Client: This site on a DUF2007 domain-containing protein from Bacteroidota mixes greasy helical surface with loops bearing hydrophobic and acidic side chains. How does a 78-residue minibinder cover the grease without burying a charge unpaired?

Target: MNTSQDYQHLYAGSTVLCLGLKHALQKRGIVAVTKDEFESARLGGFGSLPDLQDLFVRTDEMEVAAEVKDDYLRGLGE

Starting binder: SRADLERLMEQFRAIVQEKTAIHNADMAKREELIREAREAGDEKRYREVSENKRRFKGHFAKFLRAAERIKRWMERQQ

The two are predicted to dock like this:
């Protein structure tokens, strides 16, 4: 078992699109972690612009997570 | 599962509600600043705030389009 593996960046996009991707990943047993690129702007200002969120997964989950992401984005935009 | 999808939709609605409330407050403040600049005859500030307001509207419109896409995607998951 790989217990020392770092997280890798999977996807960046609107908070609501990230919500759906997290759901799709969870169905495959993958728990993505979130980094909100607006954290400093939120702390120092009123309002959130632009709407961006970053999702990370474990390195050993990346191959499967990328497939889930590609299928998810295809379902959204097609 | 159905319970998981219901939780996803609830989270989605909360995000949209929060973003909309922030947007409305931002617009109201900018409208106030525009009125103040006009009353003061401050042409430079009037243009700056007006352009800023238009940009914020554009960012929110993009968010709403993303929200509509994920909403349709979630409805297809049922």
């Amino acid at each position: 078992m790989n217990t020392s593996q770092d997280y890798q960046h999977l996807y960046a996009g609107s908070t609501v699109l990230c919500l759906g991707l997290k759901h799709a990943l969870q169905k495959r047993g993958i728990v993505a972690v979130t980094k909100d690129e607006f954290e400093s702007a939120r702390l120092g200002g009123f309002g959130s612009l632009p709407d961006l969120q970053d999702l990370f997964v474990r390195t050993d989950e990346m191959e499967v997570a990328a497939e889930v992401k590609d299928d998810y984005l295809r379902g959204l935009g097609e | 599962s159905r319970a998981d999808l219901e939780r996803l939709m609830e989270q989605f609605r909360a995000i949209v509600q929060e973003k909309t409330a922030i947007h409305n407050a931002d617009m109201a403040k900018r409208e106030e600043l525009i009125r103040e600049a006009r009353e003061a005859g401050d042409e430079k500030r009037y243009r700056e705030v007006s352009e800023n307001k238009r940009r914020f509207k554009g960012h929110f419109a993009k968010f709403l389009r993303a929200a509509e896409r994920i909403k349709r995607w979630m409805e297809r998951q049922q």

Consultant: We can compare variants, each against the best design so far, the reference. All structures and binding effects here are computational predictions, not experimental measurements. Mutations always refer to the binder, which meets the target with two helices.

Client: Does the first step, Q11F with A25Q, bind more or less avidly?

Consultant: Far less avidly, by prediction. In helix 1, Q11 rests against target L19, while A25 has no lasting contact. The variant cannot be placed reliably on the target. Phenylalanine may crowd the contact, but neither mutation can be blamed alone.

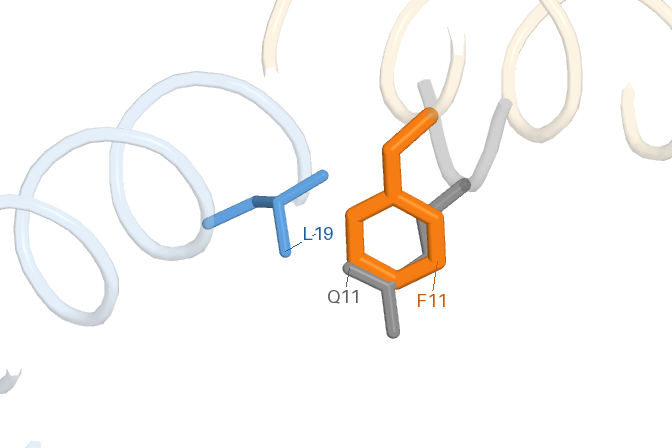
Q11F beside target L19, with the old side chain gray, the new one orange and target residues blue. Each close-up shows one of several predicted models, with close polar atoms joined by dashes; the discussion ignores those that don't recur across predictions.

Client: Where does I15E with R69F stand?

Consultant: Far behind the reference, with no dependable predicted pose. I15 packs against target T15 and V16, while R69, in helix 2, grazes target L76 and G77. Burying glutamate's charge is a plausible cost, though R69F may contribute.

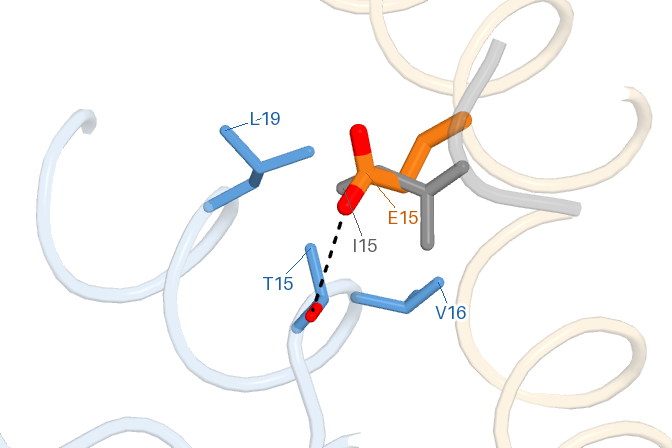
I15E with target T15, V16 and L19.

Client: Is F12L predicted to be an improvement?

Consultant: No, roughly equal, so F12 stays. Leucine keeps this helix 1 contact with target V16, and binder I70 gains one with target L76. The aromatic ring seems dispensable.

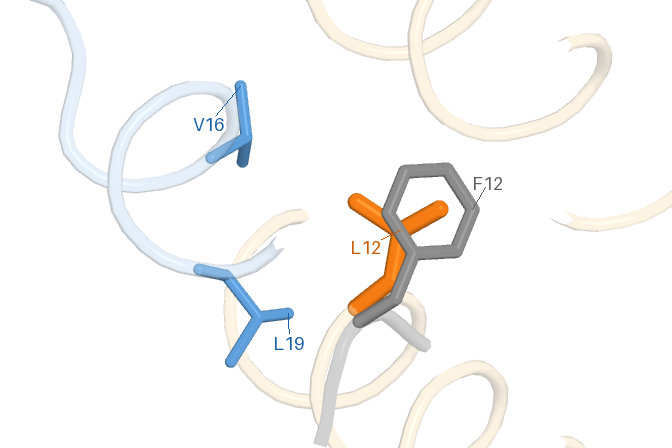
F12L with target V16 and L19.

Client: Sort A25W with D26L: stronger binder, weaker binder or no change.

Consultant: A much weaker predicted binder. A25 has no regular partner, but its helix 1 neighbour D26 lies against target F46. Leucine might seem suited to that ring, yet no reliable pose emerges, and the contacts do not reveal which mutation is responsible.

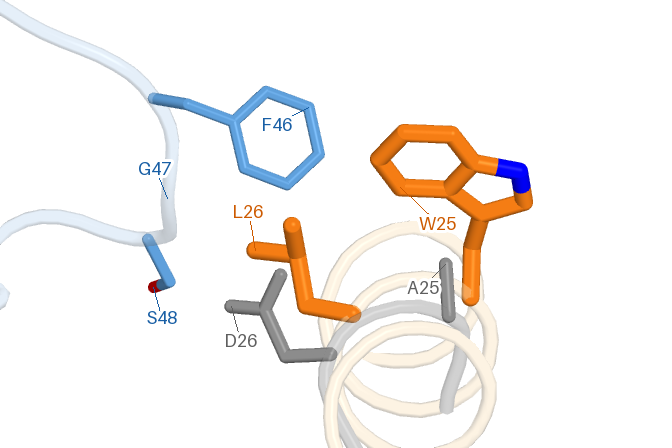
D26L and A25W with target F46, G47 and S48.

Client: How does R76N fare?

Consultant: Far worse, with no convincing modelled complex. R76, near the end of helix 2, hydrogen-bonds to the backbone of target G75. Asparagine can also donate hydrogen bonds, but is probably too short to reach.

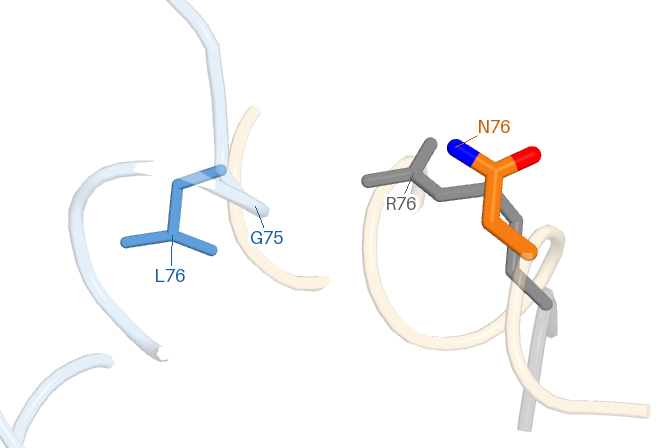
R76N with target G75 and L76.

Client: Does F63K bind more or less avidly?

Consultant: Far less avidly in the prediction, with its placement uncertain. F63, in helix 2, covers target V16 and D51. Lysine could in principle pair with the aspartate, but the broad nonpolar ring appears to matter more.

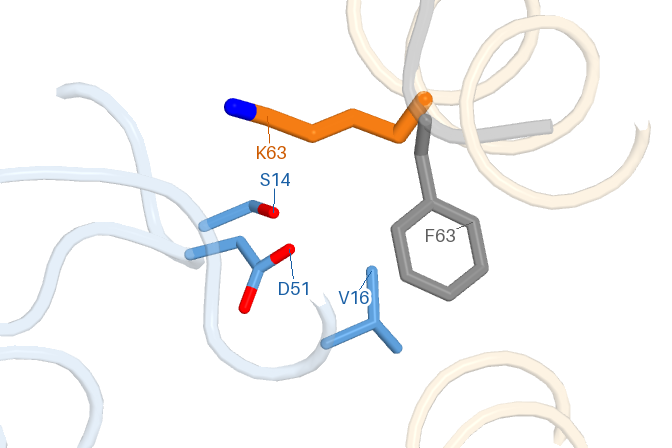
F63K with target S14, V16 and D51.

Client: Where does L33A stand?

Consultant: Ahead in predicted binding, so it becomes the reference. Neither leucine nor alanine at this helix 1 position touches the target consistently here, so the contacts leave the gain unexplained.

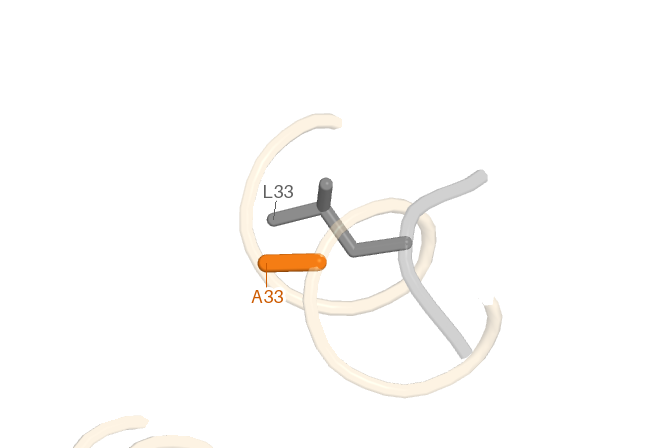
L33A, with no target residue close enough to draw.

Client: Is adding H59K an improvement?

Consultant: No, a large predicted setback, so H59 stays. In this reference the histidine, on helix 2, sits against target P50; lysine lies against target L49 instead. Its charge finds no evident partner, which may be costly.

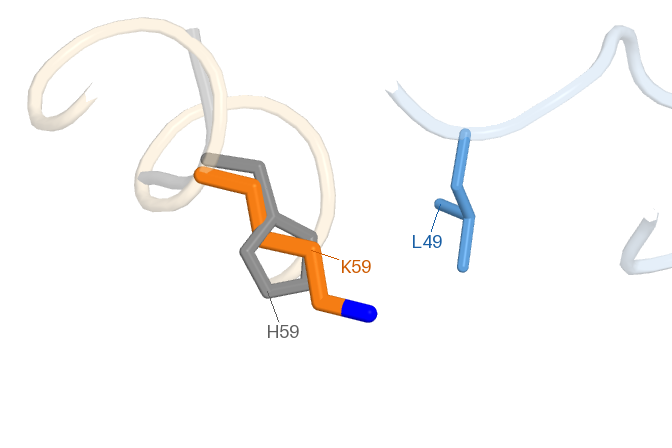
H59K with target L49, the old binder laid onto the new pose.

Client: Is F63L stronger, weaker or unchanged?

Consultant: Much weaker, as computed, and without a trustworthy pose. Leucine is hydrophobic, but presumably cannot span target V16 and D51 as phenylalanine does. Together with F63K, this suggests that size and flat shape count here.

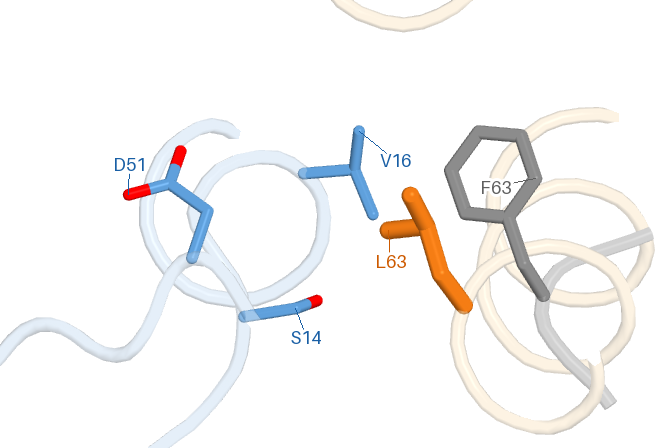
F63L with target S14, V16 and D51.

Client: How does K19L fare?

Consultant: Far worse in the modelling, which settles on no clear complex. Binder K19, in helix 1, forms a salt bridge with target D51. Leucine cannot, and probably leaves that acid uncompensated at the interface.

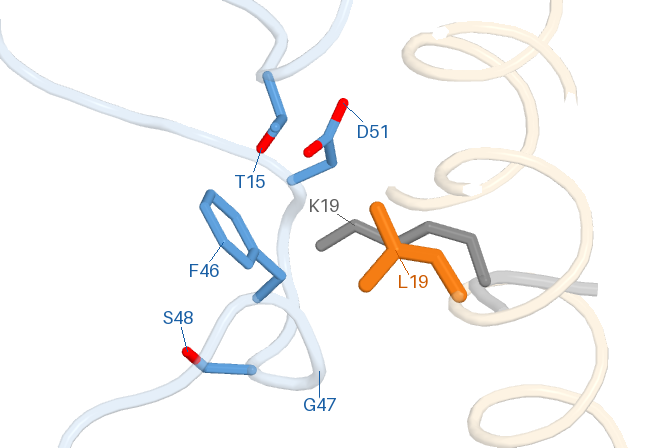
K19L laid onto the earlier design's pose, with target T15, F46, G47, S48 and D51.

Client: Does F12H bind more or less avidly?

Consultant: Less avidly, by prediction. Histidine still meets target V16, and binder D26 gains a hydrogen bond to target S48, but that is not enough. Since leucine is tolerated, histidine's polarity is the likely problem.

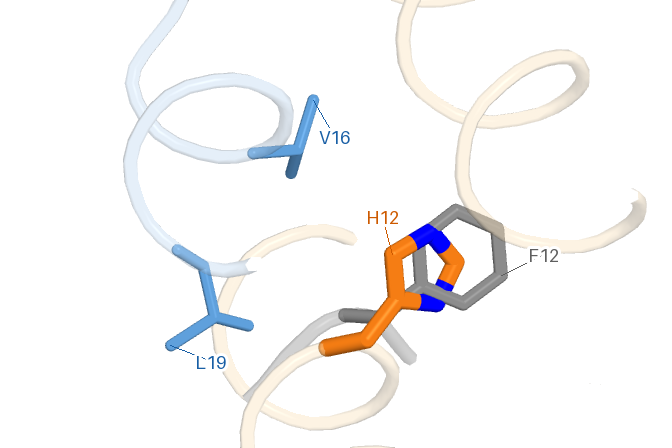
F12H with target V16 and L19.

Client: Where does I70L stand?

Consultant: Ahead, as computed, so it joins L33A in the reference. Both side chains reach from helix 2 to target V16 and Y72. With the partners unchanged, the reason is uncertain: leucine's branching may fit better, or its greater helix preference may help.

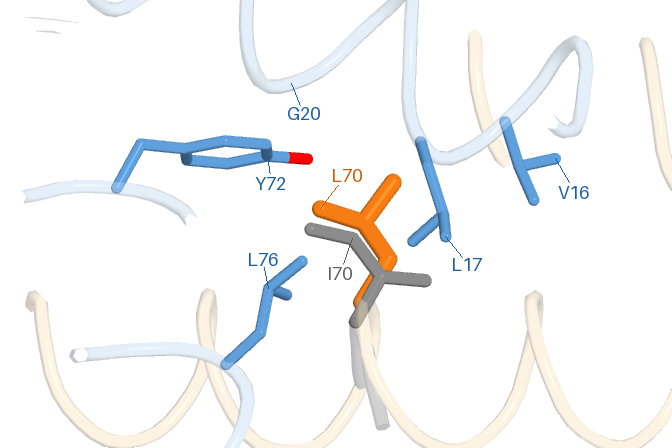
I70L with target V16, L17, G20, Y72 and L76.

Client: Is D4S predicted to be an improvement?

Consultant: No, roughly equal, and it is not kept. D4, early in helix 1, only brushes target H23. Serine hydrogen-bonds to it, and binder F56 gains contact with target G47. A peripheral hydrogen bond may be worth little because water competes for it.

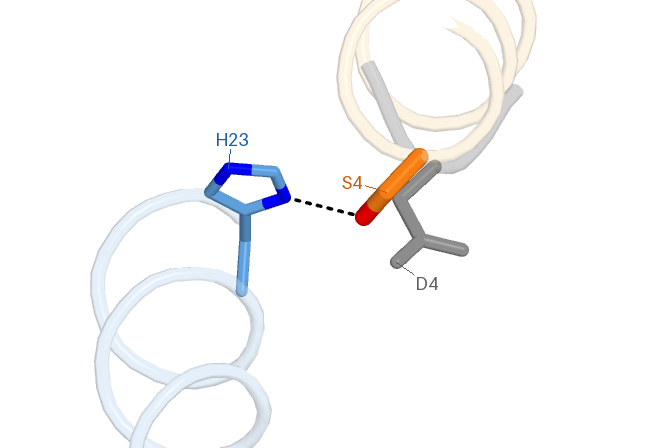
D4S with target H23.

Client: Sort H59K again, now with I70L present: stronger, weaker or no change.

Consultant: Essentially no predicted change, so the reference stands. Histidine's contact with target P50 goes, lysine finds no stable partner, and binder L70 loses target Y72. These contacts do not explain why the earlier penalty disappears; the background evidently matters.

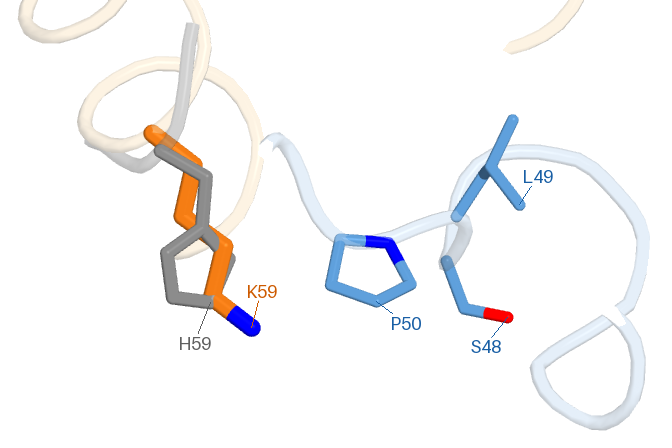
H59K with target S48, L49 and P50.

Client: How does K19Q with H59Q fare?

Consultant: Worse, in the prediction. Q59 preserves the contact with target P50, but Q19 gives up the salt bridge to target D51 and only skims target S48. Charge loss is the likelier cause, consistent with K19L, although this step does not isolate it.

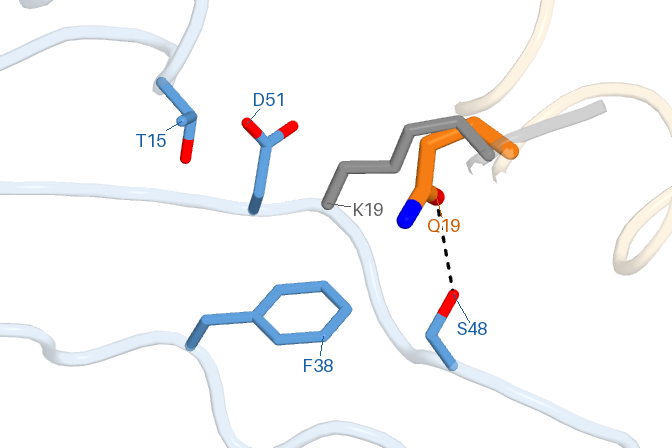
K19Q with target T15, F38, S48 and D51.

Client: Does H23F with H59K bind more or less avidly?

Consultant: More avidly, as modelled, and both are kept. Binder H23, in helix 1, has no persistent contact, whereas F23 lightly touches target L49. Position 59 trades target P50 for a salt bridge with target E39. Binder K19 and I22 also gain packing against target L49, and K19 hydrogen-bonds to the backbone of target P50. Since H59K alone brings no gain, F23 may seat the loop so that lysine finds its partner, but H23F is never tested alone.

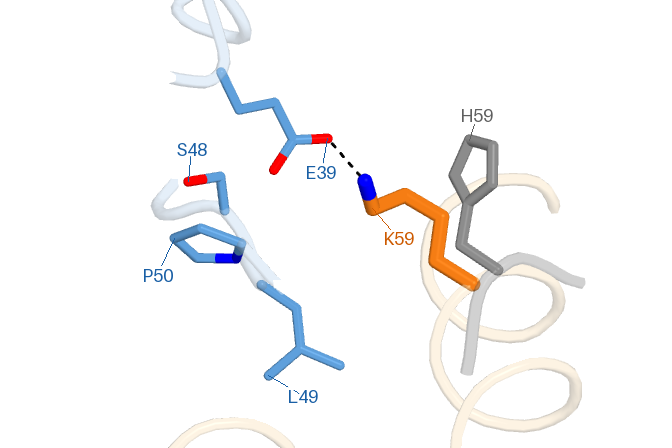
H59K with target E39, S48, L49 and P50.

Client: Which design is best overall?

Consultant: The one carrying H23F, L33A, H59K and I70L. Its predicted binding is far better than the start's, and its interface is modelled with confidence.

Final binder: SRADLERLMEQFRAIVQEKTAIFNADMAKREEAIREAREAGDEKRYREVSENKRRFKGKFAKFLRAAERLKRWMERQQ

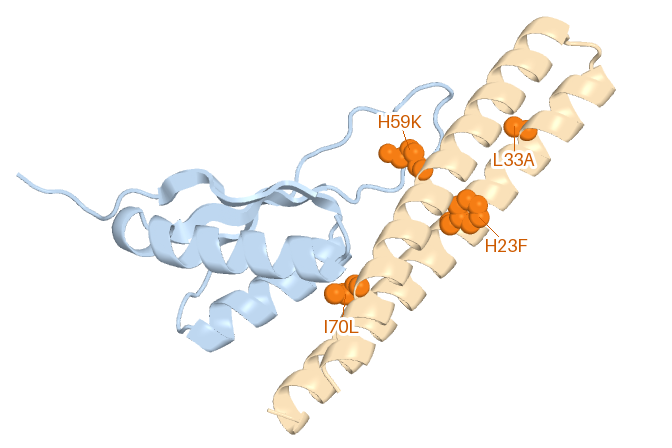
The final complex, target pale blue and binder pale orange, with side chains that differ from the start as orange spheres.

Client: What does this target want from a binder?

Consultant: The predictions favor nonpolar cover for its helices. Binder F12, I15, F63 and L70 surround target V16, while L8 and W73 extend the cover to target L19 and Y72, respectively. Position 12 accepts phenylalanine or leucine, 63 prefers phenylalanine, and 70 prefers leucine to isoleucine.

Along the loops, they favor hydrophobic I22, F56 and F60 around target L49, with F23 nearby, and a small residue at 33, which meets target F46 in the final complex. They also favor long basic side chains with partners in reach: K19 for target D51, K59 for target E39 when F23 accompanies it, and R76 for the backbone of target G75.

They disfavor histidine at 12, leucine or lysine at 63, losing the charge at 19 and asparagine at 76. The paired changes at 11 and 25, 15 and 69, and 25 and 26 are also best avoided, though the blame within each pair is unresolved.